# Mutating an antibody Fv against a thioredoxin-like fold protein

The target was a thioredoxin-like fold domain-containing protein from a Caldilineaceae bacterium.

Target sequence: MIPNNIRVDDIYIDDICVDIYVADHCPICVYSHEMAEFIRAQFPAVILRVINIEAGRELIPEAVFATPTYMLNGRVWSLGNPSPAQVSEKLHRLLVETGREEVTT

Starting Fv, with heavy chain (HC) and light chain (LC) each numbered sequentially: VH: EVQLVESGGGLVKPGGSLRLSCAASGFTFSDYIMSWVRQTPEKRLEWVATITPSGAGTYFPDSVQGRFTISRDNAKNSLYLQMNSLRAEDTAVYYCARNGDFEDFVLFPSWGQGTTVTVSS VL: DIVMTQTPLSLSVTPGQPASISCKSSQSLFDPIYNGLLNWYLQKPGQSPQLLIYLASNRASGVPDRFSGSGSGTDFTLKISRVEAEDVGVYYCLQALEFPLTFGGGTKVEIK

Computed backbone of the complex, before any changes:
């Protein structure tokens, strides 16, 4: 729901992008794929990408030196897997701060 | 107290099939990666299969890829291993094993008692 | 595949004396997030394997402090400062860096 009274400067809230960097032979990354599905289901407004560093299709940021690595809007958010509770807290707050989700009272 | 109880082992001829089961209790089964690990008669430990909490992802070594299928039924707290085209080298004690949770990547903190599979002419 | 080599194959120890078990990997097990992706397990006679040490040096819950893990890169060591009768069994290392997950061949520890 978008409040009608927020259109002062005609600037809409920027997208929230989560990039999860994984590798094919990475046992730790098994949970990263499940976390990706959790984010897709619980936070549909978030733009989520799962990027395989071994696939060769994407430029890999210098900050990504291990897998899994979670990037939030181009900045390292987590080295290794965060918990679902940590993810929910972070993304919920960010969506509220950007006006993409209502504050829960 | 995590409990993992395997069943379904037995004697089978080469080329045959068996389905192993693992009944889980004492934890929220649907939150955990589950694996099968086998121990050969020579006492070597070999990883056999891993399945994601949702069941959507499965992983196998080349030695069993295409012959074994891992599955789970989260409503029944049960893990399964379907073994087809069995060979003599598949003879082992098969253990059901739980991985750690999301925050603590600790491989195989909990193991079942094992079920014995013998593949012999 | 990462090959894990354990030495010695067997070890006979006088009770109360120290023991040391080596595990060498064919590739470095270093990980920037977790450091050494190497675990140790003990299989006591007639039992399933049990976790002793994870991530090279962390003792699992309930494991006595006489067990310690150390090492980095390709060379890892499990030490038992004073071997007790309950410590007999076969010790295995496991690398968790890459699939396929691979175990060492085992080291049998006996009391003499």
């Amino acid at each position: 729901m978008i409040p009608n009274n927020i259109r002062v400067d005609d600037i809409y809230i920027d997208d929230i992008c989560v990039d999860i960097y994984v590798a094919d032979h990475c046992p730790i990354c098994v949970y990263s794929h499940e976390m990706a599905e959790f984010i897709r289901a619980q936070f549909p407004a978030v733009i989520l990408r799962v990027i395989n560093i071994e696939a060769g299709r994407e430029l890999i940021p210098e900050a990504v030196f291990a897998t899994p690595t979670y990037m939030l809007n181009g900045r390292v958010w987590s080295l290794g897997n965060p918990s679902p509770a940590q993810v929910s807290e972070k993304l919920h707050r960010l969506l509220v701060e950007t006006g993409r989700e209502e504050v829960t009272t | 107290e995590v409990q993992l109880v395997e069943s379904g082992g037995g004697l089978v001829k080469p080329g045959g099939s068996l389905r192993l089961s693992c009944a889980a209790s004492g934890f929220t089964f649907s939150d955990y990666i589950m694996s099968w690990v086998r121990q050969t008669p020579e006492k070597r430990l070999e990883w056999v299969a891993t399945i994601t909490p949702s069941g959507a992802g499965t992983y196998f070594p080349d030695s069993v890829q295409g012959r074994f299928t891992i599955s789970r039924d989260n409503a029944k707290n049960s893990l399964y291993l379907q073994m087809n085209s069995l060979r003599a080298e598949d003879t082992a004690v098969y253990y059901c094993a739980r991985n750690g949770d999301f925050e603590d990547f600790v491989l195989f903190p909990s193991w079942g008692q094992g079920t014995t599979v013998t593949v012999s002419s | 595949d990462i090959v894990m080599t354990q030495t010695p194959l067997s070890l006979s120890v006088t009770p109360g004396q120290p023991a040391s078990i080596s595990c060498k990997s064919s590739q470095s097990l270093f990980d920037p997030i977790y450091n050494g992706l190497l675990n140790w397990y003990l299989q006591k006679p007639g039992q399933s394997p049990q976790l002793l040490i994870y991530l090279a040096s962390n003792r699992a819950s309930g494991v006595p402090d006489r067990f310690s893990g150390s090492g980095s890169g390709t060379d890892f060591t499990l030490k038992i400062s004073r071997v007790e009768a309950e410590d007999v069994g076969v010790y295995y290392c496991l690398q968790a860096l890459e699939f396929p997950l691979t175990f060492g061949g085992g080291t049998k520890v006996e009391i003499k």

All structures and binding changes here were computed predictions, not laboratory measurements.

## Candidate 1: HC D31S and LC F99T

HC Asp31 only grazed target Tyr31. LC Phe99 lay against target His25, Cys26, Pro27 and Val30, and formed a backbone-to-backbone hydrogen bond with His25. With D31S and F99T, predicted binding dropped, and the parent sequence was kept. No reliable pose emerged, though a small threonine probably could not cover the ring's broad footprint.

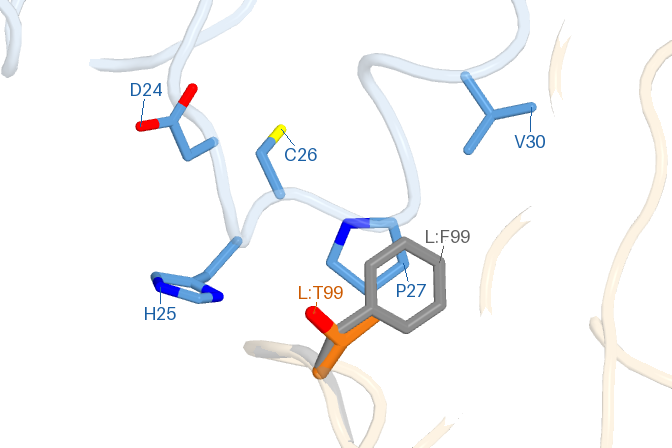
LC F99T overlaid on the parent's pose near target His25, Pro27 and Val30, with the old side chain gray, the new one orange and target residues blue. Throughout, dashed lines are the polar contacts of just the one model drawn; only those that persist from model to model count as bonds in the text.

## Candidate 2: HC F105P

HC Phe105, in CDR-H3, rested on target Pro27 and Ile28. Introducing F105P raised predicted binding, and this became the parent sequence. Proline kept the Ile28 contact but gave up Pro27. Its restricted backbone may have steadied the loop.

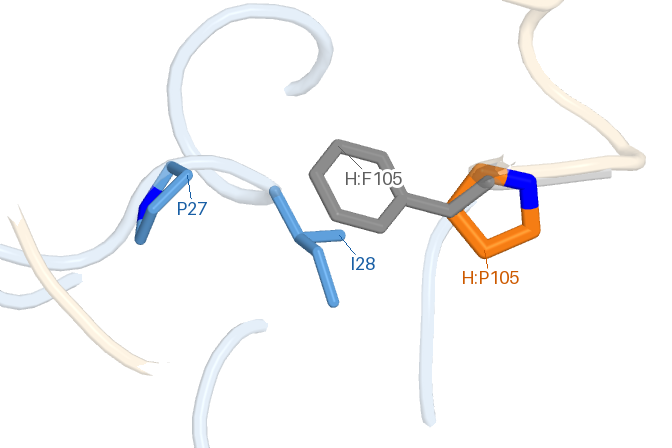
HC F105P beside target Pro27 and Ile28.

## Candidate 3: HC G100N, LC Y34V and LC F99Y

HC Gly100 made a backbone hydrogen bond to target Tyr31, LC Tyr34 leaned on target Ile28, and LC Phe99 covered the patch around target Pro27. The triple mutant was predicted to grip far less tightly and was dropped. Without a trustworthy pose, the cause stayed unclear, although adding a side chain at a close-lying glycine can cause crowding.

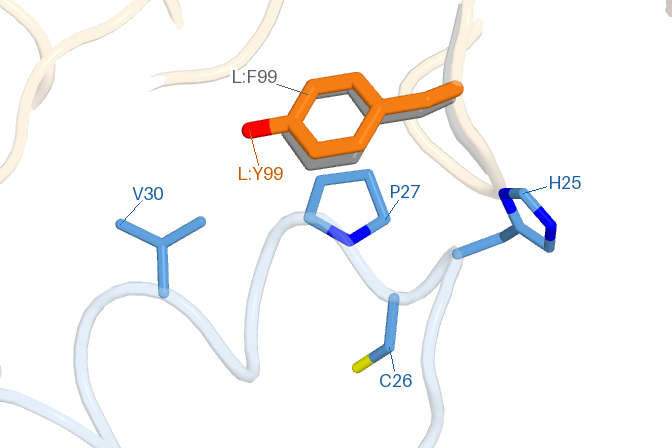
LC F99Y overlaid on the parent's pose near target His25, Cys26, Pro27 and Val30.

## Candidate 4: HC T52S and LC F99W

HC Thr52, in CDR-H2, brushed target Val30 and Glu34 in this parent, while LC Phe99 still spanned target His25 to Val30. With T52S and F99W, modelled binding rose, and both were carried forward.

HC Ser52 hydrogen-bonded to target Glu34. LC Trp99 kept the backbone bond and covered target His25, Pro27 and Val30, though no longer Cys26. A small hydroxyl suits a carboxylate and a broad ring suits a largely nonpolar patch, so either mutation could have helped.

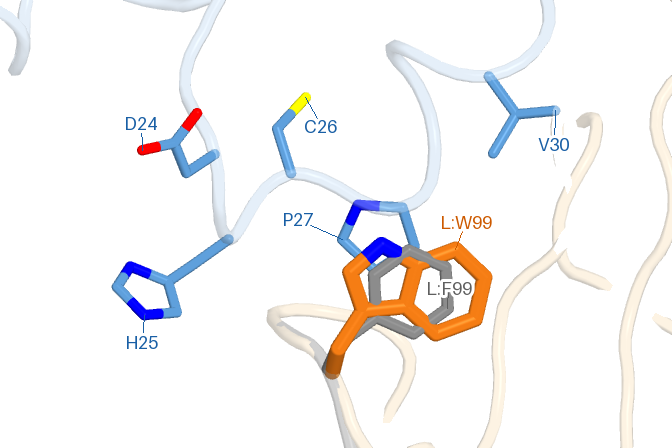
LC F99W beside target His25, Pro27 and Val30.

## Candidate 5: HC Y59F, F102V and P105L

HC Tyr59 touched target Val30, and HC Pro105 touched target Ile28 and Tyr31. HC Phe102 stretched across target Tyr31, Asn81, Pro82 and Ser83, with a backbone hydrogen bond to Asn81. Introducing the three mutations lowered predicted binding sharply, so the parent stood.

HC Phe59 still met Val30, but HC Val102 kept only Tyr31 and Asn81, and HC Leu105 only Ile28. HC Glu103 gained a hydrogen bond to target Ser83, which apparently could not offset the reduced CDR-H3 coverage.

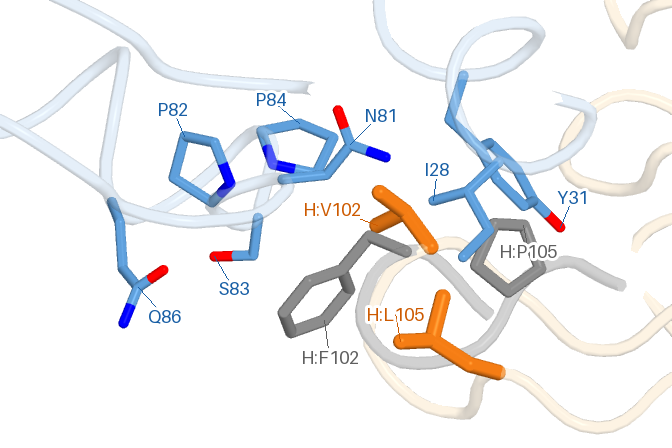
HC F102V and P105L near target Ile28, Tyr31 and Asn81 to Pro84.

## Candidate 6: HC F102Y and LC D31N

HC Phe102 bridged target Tyr31 and the Asn81 loop, whereas LC Asp31, in CDR-L1, skimmed target Thr67. The F102Y and D31N form was predicted to grip more tightly and became the parent sequence.

HC Tyr102 contacted target Tyr31, Pro82, Ser83 and Pro84, while LC Asn31 remained marginal, near target Ala66 and Thr67. The ring's reach to Pro84 may have helped, as may removing a negative charge near an acidic target.

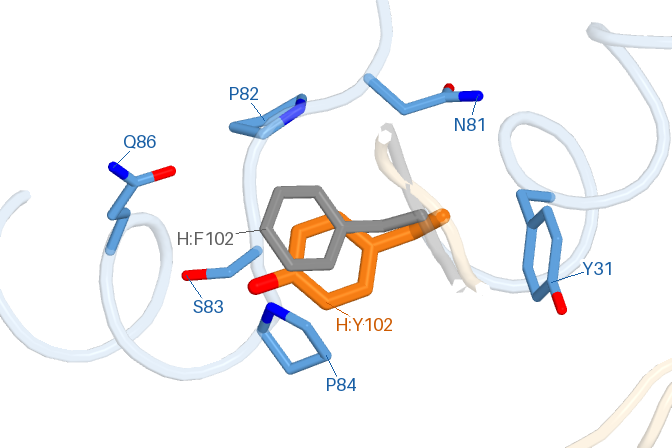
HC F102Y among target Tyr31, Pro82, Ser83 and Pro84.

## Candidate 7: HC G57F, HC T58I and LC L101V

HC Gly57 and Thr58 had no lasting target contact, and LC Leu101 sat against target Pro27. With all three mutated, computed binding rose, and the set was carried forward.

HC Phe57 lay along the target helix at His33, Glu34 and Glu37. HC Ile58 stayed off the target, and LC Val101 kept Pro27. HC Ser52 lost its packing against Glu34, and LC Ile33 lost target Gly80. The new surface covered by Phe57 was the likeliest benefit, though it was never tested alone.

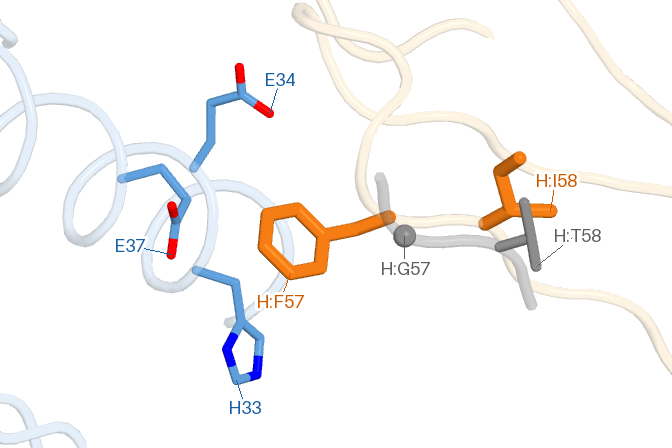
HC G57F and T58I near target His33, Glu34 and Glu37.

## Candidate 8: LC Y34Q

LC Tyr34 pressed against target Ile28. Introducing Y34Q lowered predicted binding, and it was discarded. Glutamine hardly reached Ile28, and LC Leu37 lost its contact there too. Despite added CDR-H3 contacts, a flexible polar side chain seemed a poor cover for this hydrophobic residue.

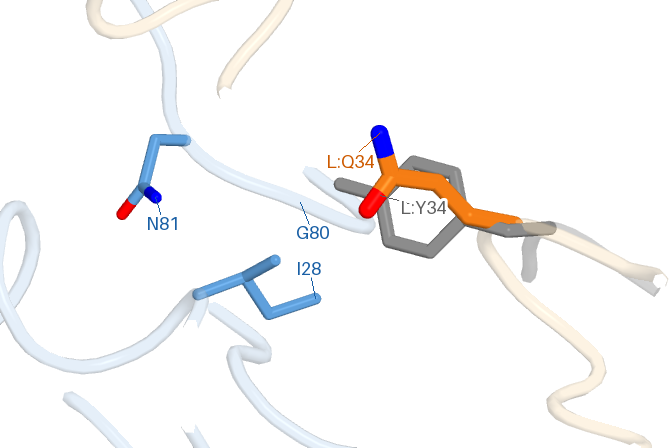
LC Y34Q near target Ile28, Gly80 and Asn81.

## Candidate 9: HC F57H, LC Y34I and LC E98T

HC Phe57 covered target His33, Glu34 and Glu37, LC Tyr34 met target Ile28, and LC Glu98 met target His25. This form was modelled to grip much less tightly and was set aside.

LC Ile34 kept Ile28, and LC Thr98 hydrogen-bonded to the His25 backbone. However, HC His57 reached only His33, and target Tyr31 lost both HC Pro53 and its backbone hydrogen bond with HC Ile33. A looser hold on the helix plausibly explained the decline.

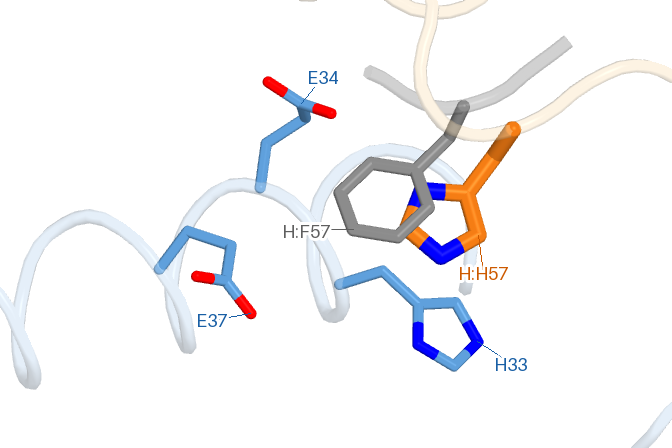
HC F57H beside target His33, Glu34 and Glu37.

## Candidate 10: HC P53Y and Y102I

HC Pro53 touched target Tyr31 and Glu34, and HC Tyr102 now sat among target Tyr31, Met35 and Pro84. With P53Y and Y102I, predicted binding fell, and neither was kept.

HC Tyr53 gained a backbone hydrogen bond to Glu34 but left Tyr31. HC Ile102 touched Tyr31 and Asn81, apparently too short for Met35 and Pro84. Hydrogen bonds from HC Ile33 to target Tyr31 and HC Glu103 to target Gln86 also disappeared.

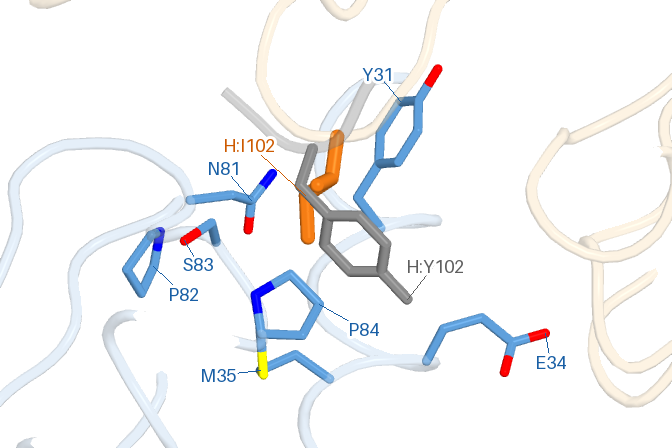
HC Y102I near target Tyr31, Met35, Asn81 and Pro84.

## Candidate 11: HC F57L and Y59V

HC Phe57 lay over target His33, Glu34 and Glu37, with HC Tyr59 on target Val30. Introducing F57L and Y59V lowered predicted binding greatly, leaving the parent in place. HC Leu57 touched Val30 and His33 but neither glutamate, and HC Val59 made no consistent contact. These smaller side chains seemed to lack the rings' reach.

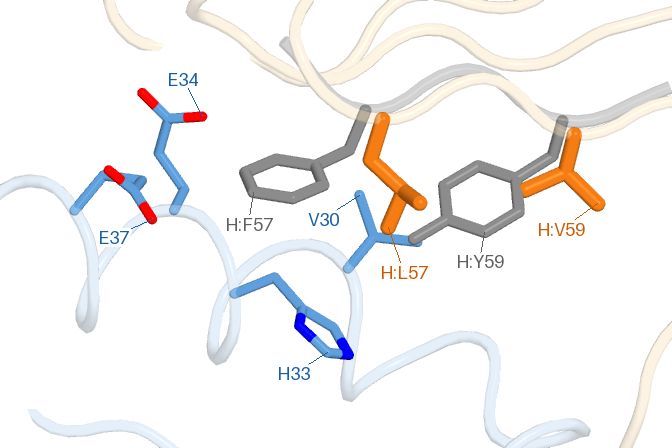
HC F57L and Y59V near target Val30, His33, Glu34 and Glu37.

## Candidate 12: HC S52W and S54R

HC Ser52 and Ser54 both hydrogen-bonded to target Glu34, Ser54 through its backbone as well. The S52W and S54R form was predicted to grip far less tightly and was rejected.

HC Trp52 met target His33 and Glu34, and HC Arg54 formed salt bridges with target Glu34 and Glu37. Yet the serine hydrogen bonds were gone, HC Ile33 lost its bond to target Tyr31, and HC Phe57 lost Glu37. The added bulk probably disturbed a close fit that charge pairing could not replace.

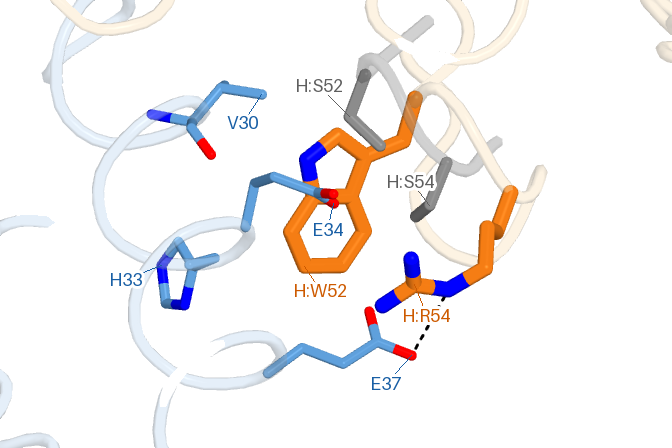
HC S52W and S54R near target His33, Glu34 and Glu37.

## Candidate 13: HC D31T and S54T

HC Asp31 just grazed target Tyr31, and HC Ser54 hydrogen-bonded to target Glu34. With D31T and S54T, modelled binding held about steady, and the parent was retained. HC Thr31 stayed peripheral, while HC Thr54 kept the hydrogen bonds and added packing against Glu34. Preserving a small hydroxyl side chain likely sufficed.

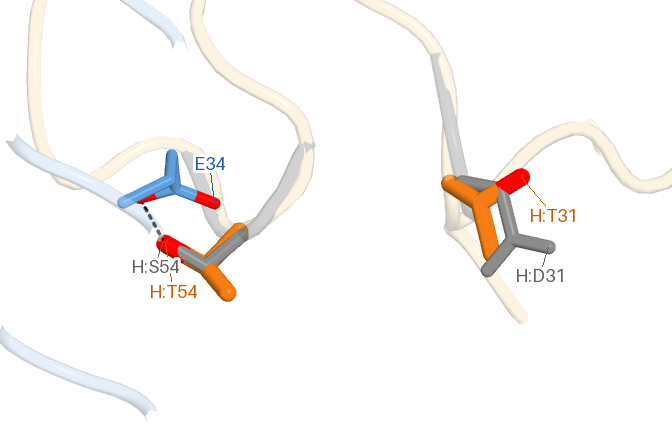
HC S54T and D31T, shown with target Glu34.

## Candidate 14: LC L37Y

LC Leu37 nestled against target Ile28. Introducing L37Y lowered predicted binding, so leucine stayed. Tyrosine still touched Ile28, and the contacts did not explain the loss.

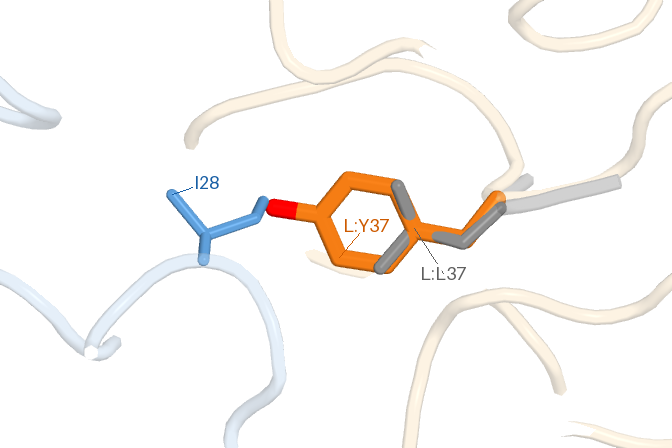
LC L37Y beside target Ile28.

## Candidate 15: HC Y59Q and Y102V

HC Tyr59 covered target Val30, and HC Tyr102 covered target Tyr31, Met35 and Pro84. This form was computed to grip much less tightly and was dropped. HC Gln59 merely brushed target Asp24, HC Val102 kept only Tyr31, and neighboring contacts with Tyr31 and Glu37 were lost. Removing both rings likely left too much nonpolar surface uncovered.

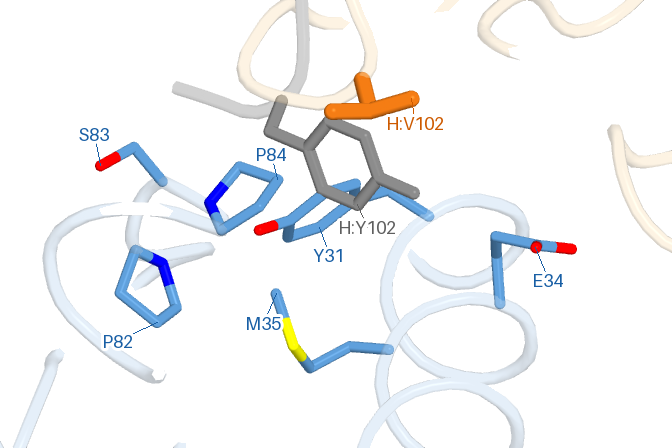
HC Y102V near target Tyr31, Met35 and Pro84.

## Candidate 16: HC N99S, HC Y102P and LC E98Q

HC Asn99 skimmed target Tyr31, HC Tyr102 spanned target Tyr31, Met35 and Pro84, and LC Glu98 touched target His25. With the three mutations, predicted binding dropped, and the parent stood.

HC Ser99 gained a hydrogen bond to Tyr31, and LC Gln98 kept His25. HC Pro102 reached only Tyr31, however, and the HC Ile33 and Glu103 hydrogen bonds vanished. Losing the aromatic ring was again a plausible cause.

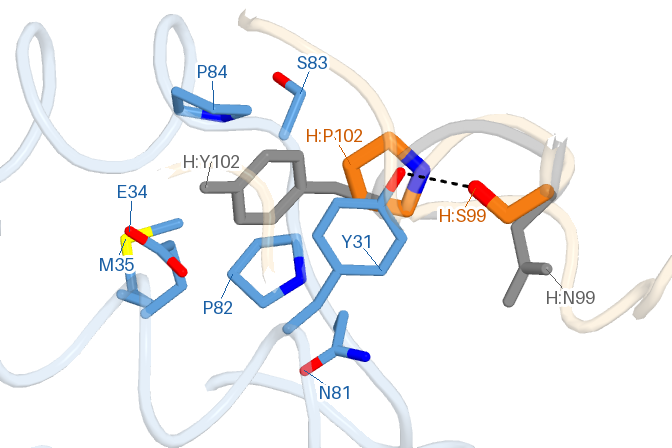
HC Y102P and N99S near target Tyr31, Met35 and Pro84.

## Candidate 17: HC Y102W

HC Tyr102 lay among target Tyr31, Met35 and Pro84. Introducing Y102W left predicted binding essentially intact, and tyrosine was retained. Tryptophan kept those contacts and added target Glu34, but HC Glu103 lost target Pro82, Ser83 and Gln86. The gain and losses may have cancelled out.

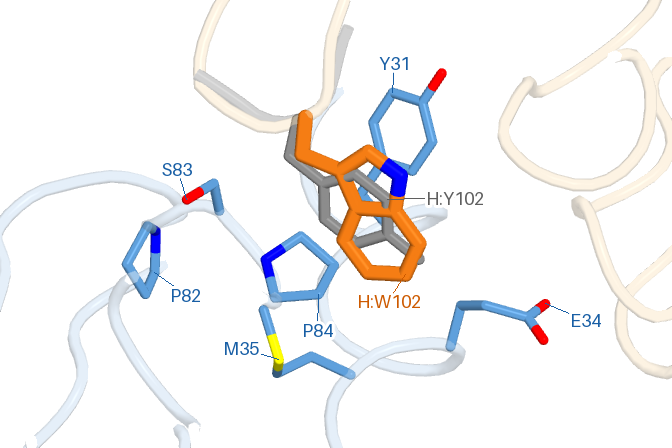
HC Y102W among target Tyr31, Glu34, Met35 and Pro84.

## The final design

Candidate 7 was best overall, with a confidently modelled interface and far better predicted binding than the start. It carried HC T52S, G57F, T58I, F102Y and F105P, plus LC D31N, F99W and L101V.

Final sequence: VH: EVQLVESGGGLVKPGGSLRLSCAASGFTFSDYIMSWVRQTPEKRLEWVATISPSGAFIYFPDSVQGRFTISRDNAKNSLYLQMNSLRAEDTAVYYCARNGDYEDPVLFPSWGQGTTVTVSS VL: DIVMTQTPLSLSVTPGQPASISCKSSQSLFNPIYNGLLNWYLQKPGQSPQLLIYLASNRASGVPDRFSGSGSGTDFTLKISRVEAEDVGVYYCLQALEWPVTFGGGTKVEIK

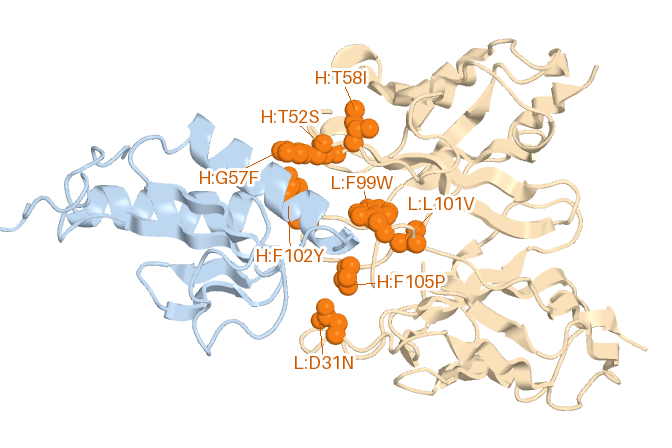
The final complex, with the target pale blue, the binder pale orange and side chains that differ from the start as orange spheres.

## What the predictions favored

The interface centered on the target's helical stretch from Pro27 to Glu37, and the predictions favored covering it with rings. These were tyrosine or tryptophan at HC 102 for target Tyr31, Met35 and Pro84, phenylalanine at HC 57 for His33, Glu34 and Glu37, tyrosine at HC 59 for Val30, and tryptophan at LC 99 for His25, Pro27 and Val30.

Target Glu34 was best served by small hydroxyl side chains, with serine at HC 52 and serine or threonine at HC 54. Target Ile28 favored the largely nonpolar cover of HC Pro105, LC Tyr34 and LC Leu37. The best design also kept hydrogen bonds from HC Ile33 and Gly100 to target Tyr31, from HC Glu103 to Gln86, and from LC Trp99 to His25.

The predictions argued against nonaromatic residues at HC 102, smaller ones at HC 57 and 59, and bulk at HC 52 and 54, although all of these were tested only in combinations. Glutamine at LC 34 and tyrosine at LC 37 each lowered predicted binding on its own.